A helix lined with greasy side chains, next to a strand edge dotted with charge: that is the problem this site poses to a binder. The target is a putative pterin-4-alpha-carbinolamine dehydratase from Klenkia. Its sequence, possibly one domain of the protein, is: MSRPQALSDGEVAAAVAELTHWDGDAQGIYRRLEFDSFRAAVDTVVQIAEVAEEMDHHPDLDIRYTSVRVAVVTHDAGGVTELDLELARRVDAIHPGSNDG

On its helices, Phe38, Val42, Val45 and Val46 offer a water-shy surface, with Arg39 alongside. Next to them runs a strand, Asp60 to Arg64, where acidic, greasy and basic residues follow one another closely. A binder has to bury the greasy part, match the charges and pair with the strand's backbone, all at once.

The starting point was a 77-residue minibinder: MSEEEREAAREYRAALRKMGVELPEEEDAEEVEVPLDELERNPEMRRLLEKHGGLVALLMALREPFGFPRIRIKWSR

Computed backbone of the complex, before any changes:
Amino acid sequence: MSRPQALSDGEVAAAVAELTHWDGDAQGIYRRLEFDSFRAAVDTVVQIAEVAEEMDHHPDLDIRYTSVRVAVVTHDAGGVTELDLELARRVDAIHPGSNDG
Amino acid sequence: MSEEEREAAREYRAALRKMGVELPEEEDAEEVEVPLDELERNPEMRRLLEKHGGLVALLMALREPFGFPRIRIKWSR
């Protein structure tokens, strides 16, 4: 199975601009999720873990009470790839956040 | 917390310790690293996940009476 390819700085910048809740650059992108309870945070982390297993592509997940930081990069490619962007879109589908921004 | 939740927490925490996961013993522990890939490969842990409500119940079991630890999900991949 071929490895995904790292995106250029410009490609990542454009993708991050379209992902309104995500920040970062070609070396990694991230989003912080906020929840009303620890149970809600845990439920969402489990859903993200299920997506990660489905994609065979795993984010960093850091839970601090009702806040979760999700961070992705493709280490084997040396940077952010289309797999990272797809995982970010899947996370956004699980936790859309505010639509007003 | 119900009696069932306390029993699940005891079993999950014991299994995690056997896997080498450092768990908060008192309110002074600040962080737990959960090796998610390794959990799924561990037969005892898989049995507990089927018995006690899966990964949600496991992560909930890491909460302390006095606070919630920082939990980092790690992957062996």
């Amino acid at each position: 199975m071929s490895r995904p390819q790292a995106l250029s700085d410009g490609e990542v910048a454009a993708a991050v601009a379209e992902l309104t809740h995500w920040d970062g650059d070609a070396q990694g992108i991230y989003r912080r999720l906020e929840f009303d309870s620890f149970r809600a945070a845990v439920d969402t982390v489990v859903q993200i873990a299920e997506v990660a297993e489905e994609m065979d592509h795993h984010p960093d997940l850091d839970i601090r009470y009702t806040s979760v930081r999700v961070a992705v990069v493709t280490h084997d490619a040396g940077g952010v790839t289309e797999l990272d962007l797809e995982l970010a879109r899947r996370v956004d589908a699980i936790h859309p956040g505010s639509n007003d921004g | 917390m119900s009696e069932e939740e306390r029993e699940a927490a005891r079993e999950y925490r014991a299994a995690l310790r056997k896997m080498g996961v450092e768990l908060p013993e008192e309110e002074d522990a600040e962080e737990v690293e959960v090796p998610l890939d390794e959990l799924e490969r561990n037969p005892e842990m898989r049995r507990l996940l089927e018995k006690h409500g899966g990964l949600v119940a496991l992560l909930m079991a890491l909460r302390e009476p006095f606070g919630f630890p920082r939990i980092r999900i790690k992957w062996s991949r």

Its helix 4 laid Leu55, Val56, Leu59, Met60 and Arg63 against the target's helices. Its second strand, residues 70 to 74, ran beside the target's strand, with the backbones of Ile71 and Ile73 hydrogen-bonded to those of the target's Ile63 and Leu61. Trp75 and Arg77 followed in the tail. Every structure and every verdict on binding here was computed; nothing was measured in a laboratory.

Trial 1 made the mutation P69K, in the loop just before the binder's second strand. It came out ahead in the prediction and became the best design so far. Pro69 had only brushed the target's Ile63, while Lys69 sat loosely near Ile63, Arg64 and Tyr65. Elsewhere, the binder's Lys74 gained a salt bridge with the target's Asp60, though Phe68 lost its packing on Phe38 and Tyr65. The new charge pair may have helped more than anything Lys69 touched.

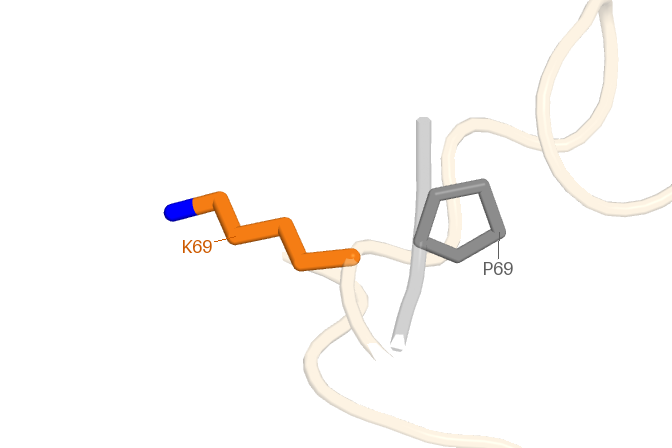
P69K, with the old side chain in gray and the new one in orange; no target residue, which would be blue, is close enough to be drawn. Throughout, dashed lines are the polar contacts of just the one model drawn; the description keeps to bonds found in a majority of the models.

Trial 2 kept the positive charge at that loop position but changed its carrier, with K69R. Computed binding went down, and the Lys69 version stayed the best design so far. Arg69 had the same loose neighbors as Lys69: the target's Ile63, Arg64 and Tyr65. The contacts do not explain the drop.

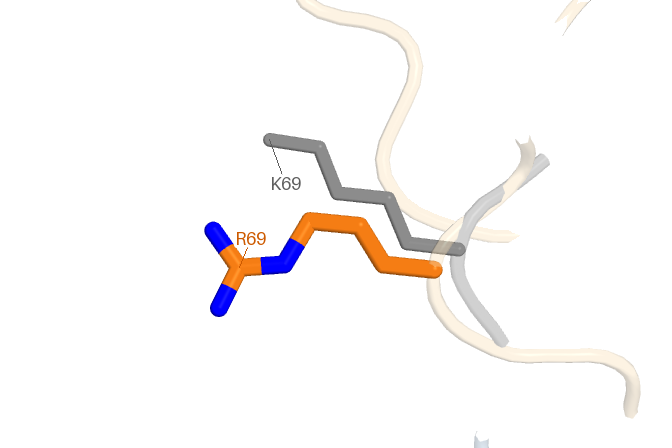
K69R, with no target residue close enough to be drawn.

Trial 3 paired R63E, on helix 4, with R77K, at the very end of the chain. The modelled interface deteriorated, so neither mutation was kept. Arg63 had packed on the target's Phe38 and Tyr65; Glu63 kept only Phe38. Arg77 had held a salt bridge with Asp56, and Lys77 held nothing steadily. Lys74 also lost its salt bridge with Asp60. Fewer opposite charges were paired, which probably hurt, but the two mutations cannot be separated.

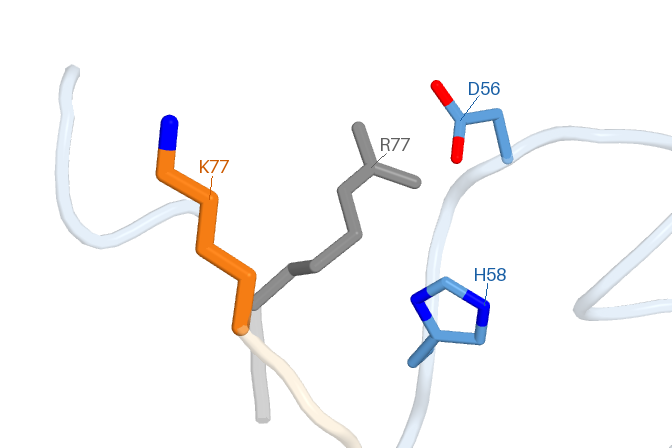
R77K, drawn with the target's Asp56 and His58.

Trial 4 combined L59I, in the middle of helix 4, with K74H, on the second strand. The pair was computed to be unfavorable, and the best design so far did not change. Ile59 still packed on the target's Val42, as Leu59 had. His74, however, lost the salt bridge that Lys74 had made with Asp60. Histidine is mostly uncharged at neutral pH, so it is a weaker partner for an acid, a likely part of the loss.

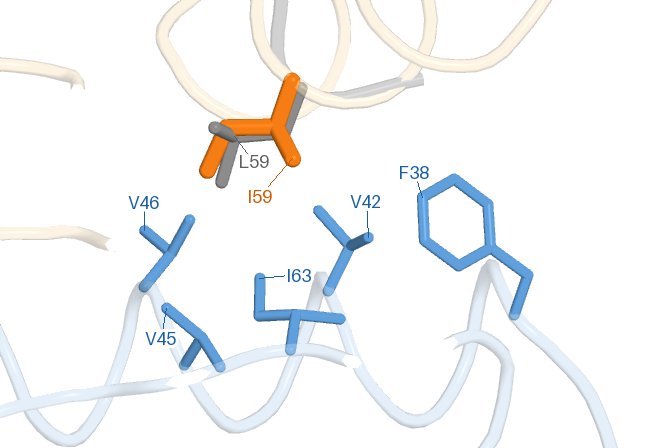
L59I, drawn with the target's Phe38, Val42, Val45, Val46 and Ile63.

Trial 5 changed two neighbors on the second strand, I71M and R72V. The double mutant fell behind in the prediction and was dropped. Met71 kept the backbone hydrogen bond with the target's Ile63 and still packed on that residue, but it lost Phe38. Residue 72 only grazed Leu61 and Asp62, both before and after. Lys74 again lost its salt bridge with Asp60. The lost greasy contact and the lost charge pair both fit the result, without showing which mutation was to blame.

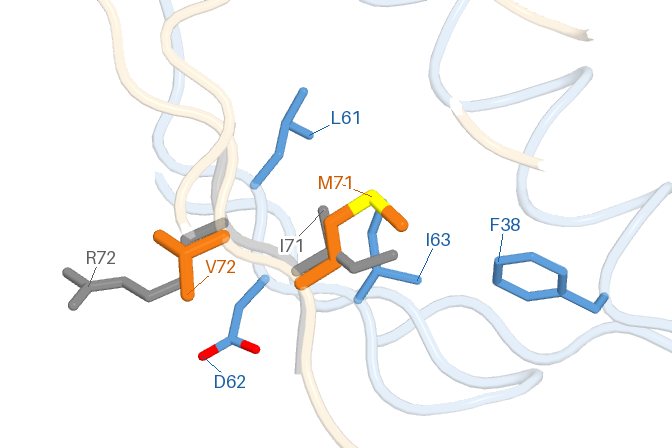
I71M and R72V, drawn with the target's Phe38, Leu61, Asp62 and Ile63.

Trial 6 used I71M again, this time with R72T. Predicted binding dropped sharply, and the best design so far stood. The model could not place this binder on the target with any confidence, so there are no new contacts to read. What was at stake was Ile71's packing on the target's Phe38 and Ile63. Beside the same Met71, Thr72 did worse than Val72 had, for reasons the contacts cannot show.

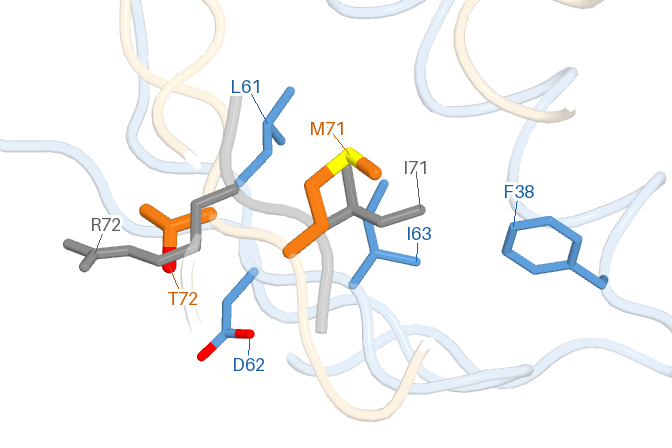
I71M and R72T, drawn with the target's Phe38, Leu61, Asp62 and Ile63.

Trial 7 joined L59I on helix 4 to I73A on the second strand. This too was a large step down in the prediction, and it was not carried forward. Again the binder had no reliable modelled position. Before the change, Ile73 had packed on the target's Leu61, and alanine has far less greasy surface to offer there. That may be the main damage, since L59I had cost less in its earlier pairing, but no trial tested I73A alone.

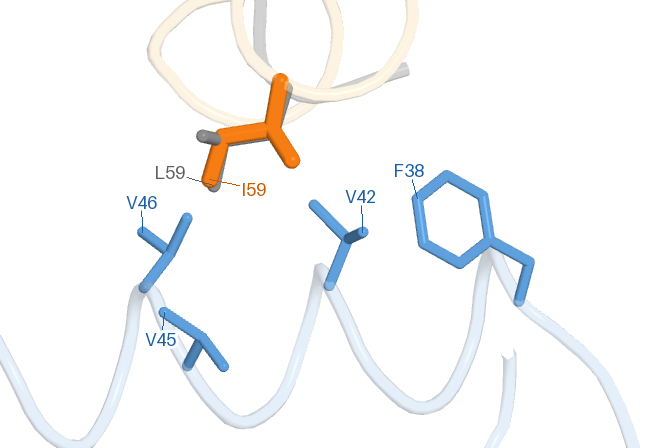
L59I, drawn with the target's Phe38, Val42, Val45 and Val46.

Trial 8 made two conservative swaps on the second strand, I71M and I73V. The combination was expected to reduce affinity, and the best design so far held its place. Yet the listed contacts survived: Met71 on the target's Phe38 and Ile63, Val73 on Leu61, and both backbone hydrogen bonds. Valine is a little smaller than isoleucine, so looser filling is possible, but the contacts themselves show no clear cause.

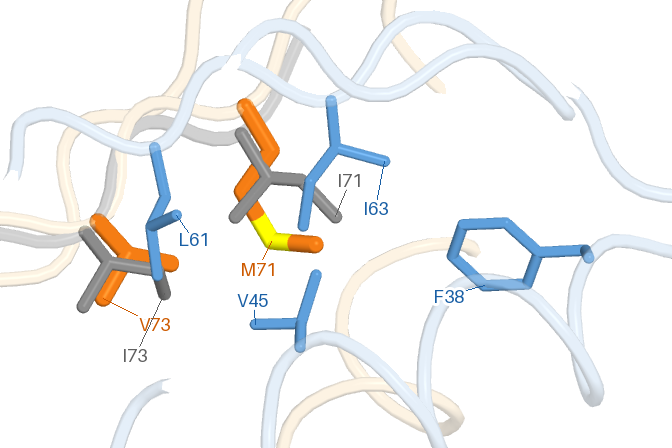
I71M and I73V, drawn with the target's Phe38, Val45, Leu61 and Ile63.

Trial 9 rearranged charge on the second strand with R70E and K74R. The modelled interface improved, and this became the best design so far, carrying Lys69, Glu70 and Arg74. Arg70 had paired with the target's Asp62 while crowding Arg64, a like charge. Glu70 reversed that, pairing with Arg64 but sitting near Asp62. Arg74 kept the bond to Asp60, added a salt bridge with Asp62, and its side chain hydrogen-bonded to the backbone of Leu61. The pair seems to have matched the charges more fully, though neither mutation was tested alone.

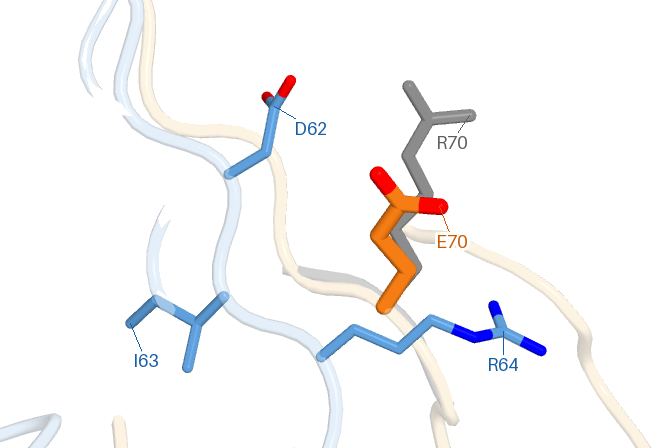
R70E, drawn with the target's Asp62, Ile63 and Arg64.

Trial 10 brought an aromatic ring to helix 4 with M60F, alongside R77H in the tail. It came out behind in the prediction, leaving the best design so far as it was. Phe60 packed on the target's Phe38, Arg39 and Val42, just as Met60 had, and residue 77 had no steady contact before or after. The differences lay nearby: Ile71 lost Phe38 and Trp75 lost Ala52, while Leu59 gained Ile63. The stiffer ring may have fitted less easily than flexible methionine.

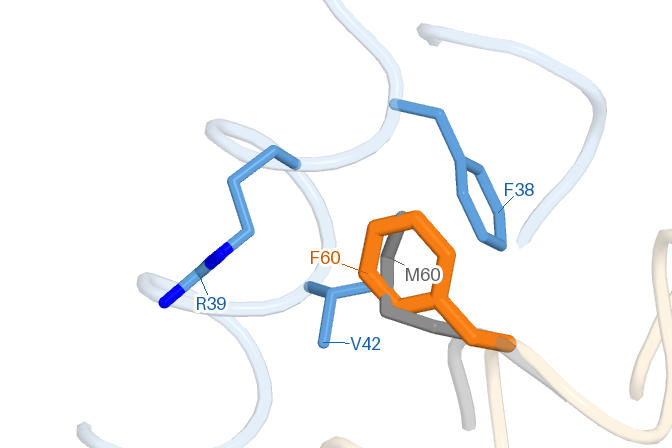
M60F, drawn with the target's Phe38, Arg39 and Val42.

Trial 11 combined R63H on helix 4 with R77Q in the tail. Computed binding hardly moved, and the best design so far was retained. His63 kept its packing on the target's Phe38 but gave up Tyr65. In this model Arg77 had no steady contact to lose, and Gln77 found none. The lost Tyr65 contact apparently mattered little.

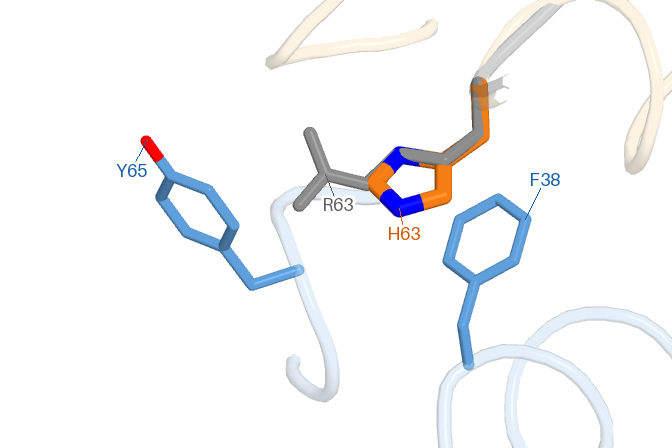
R63H, drawn with the target's Phe38 and Tyr65.

Trial 12 put a polar group into the greasy face of helix 4 with V56T. The prediction called it about even, so it was not adopted. Val56 had packed on the target's Arg39, Val42 and Val46; Thr56 kept the first two and lost Val46. Threonine is close to valine in size, which may be why the change was tolerated here.

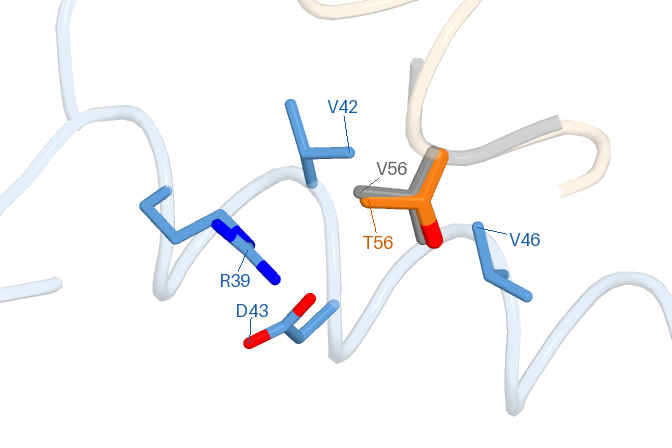
V56T, drawn with the target's Arg39, Val42, Asp43 and Val46.

Trial 13 tested R63H by itself. The result was again level with the best design so far, which remained in place. As before, histidine held the target's Phe38 and released Tyr65. With no second mutation to cloud the picture, position 63 looked able to give up its full positive charge at little predicted cost.

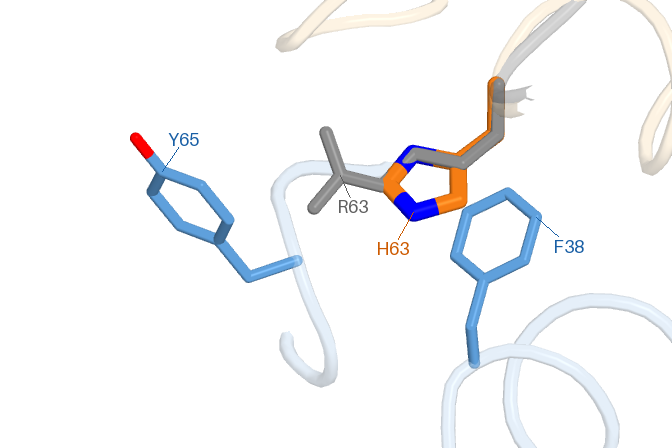
R63H, drawn with the target's Phe38 and Tyr65.

Trial 14 moved away from the interface, to a binder loop, with L23V and E27N. The double mutant was computed to be favorable and became the best design so far. Neither position had a steady contact with the target before or after, so the contacts do not explain the gain. An effect on the binder's own loop is possible, but nothing here demonstrates it.

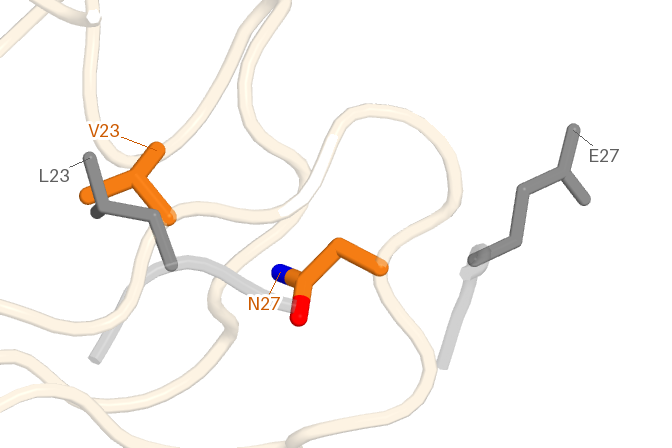
L23V and E27N, with no target residue close enough to be drawn.

Trial 15 repeated V56T on this new background. This time it was expected to reduce affinity, and Val56 stayed. Thr56 once more kept the target's Arg39 and Val42 and lost Val46. The model also lost a salt bridge between the binder's Glu30 and the target's Arg64. Swapping a greasy side chain for a polar one beside Val46 probably does not help, and here a charge pair went as well.

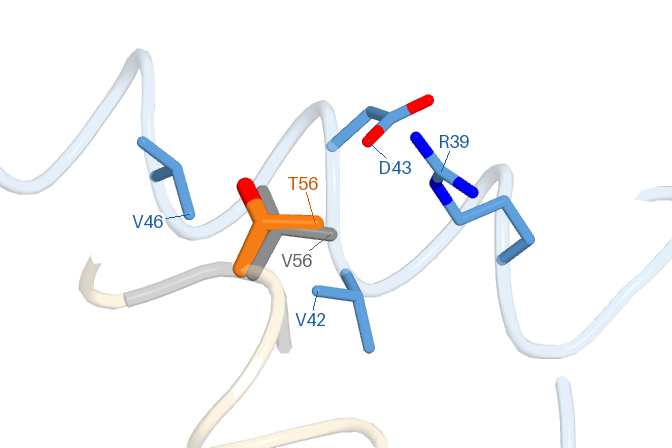
V56T, drawn with the target's Arg39, Val42, Asp43 and Val46.

Trial 16 replaced two arginines with aromatics, R63F on helix 4 and R77Y in the tail. Predicted binding fell by a wide margin, and the best design so far was left unchanged. Phe63 actually packed on more of the target, reaching Phe38, Ile63 and Tyr65, and Tyr77 packed on His58. But Arg77's salt bridge with Asp56 was gone, as was Glu30's with Arg64, and Ile71 traded Phe38 for Ile63. The added aromatic contact apparently did not make up for the lost charge pairs.

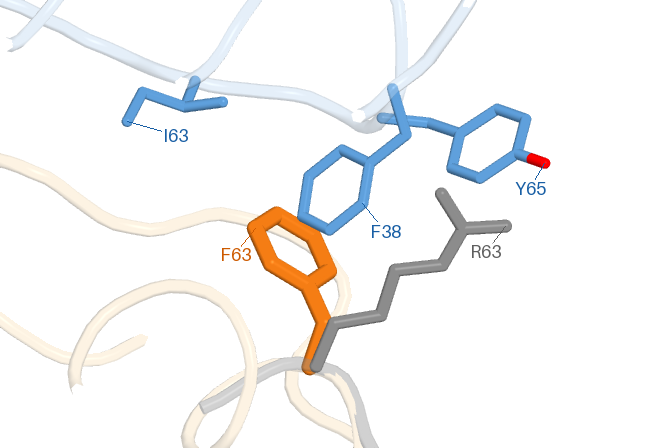
R63F, drawn with the target's Phe38, Ile63 and Tyr65.

The best design overall was therefore the one from trial 14, with P69K, R70E, K74R, L23V and E27N. It was predicted to bind far better than the starting design: MSEEEREAAREYRAALRKMGVEVPEENDAEEVEVPLDELERNPEMRRLLEKHGGLVALLMALREPFGFKEIRIRWSR

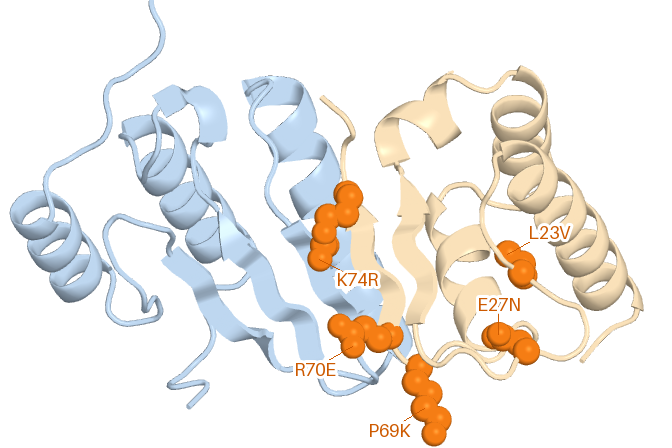
The whole final complex, with the target in pale blue, the binder in pale orange, and the side chains that differ from the start as orange spheres.

What does this target want from a binder? Against its helices, the predictions favor a greasy face: Leu55, Val56, Leu59 and Met60 over Phe38, Val42 and Val46. Threonine at 56 was neutral at best, and phenylalanine at 60 lost ground in its one paired test. Position 63 is more forgiving, accepting arginine or histidine, while glutamate and phenylalanine appeared only in pairs that lost.

Along the strand, the predictions favor isoleucine at 71 and 73, where side chains pack and backbones pair. Every trial that altered either one fell behind, though always with a second mutation. Between and around them, charge should answer charge: a glutamate at 70 for the target's Arg64, and an arginine at 74 for Asp60 and Asp62. Lysine is favored at 69, over both proline and arginine, for reasons the contacts leave open.

In the tail, Trp75 was never mutated, but it covers Ala49, Ala52, His58, Pro59 and Leu61 in the final model. Arg77 is worth keeping for Asp56, although that contact came and went between models. The things to avoid are shrinking the strand's greasy side chains, placing polar groups against the valines, and giving up a charge pair for extra aromatic surface.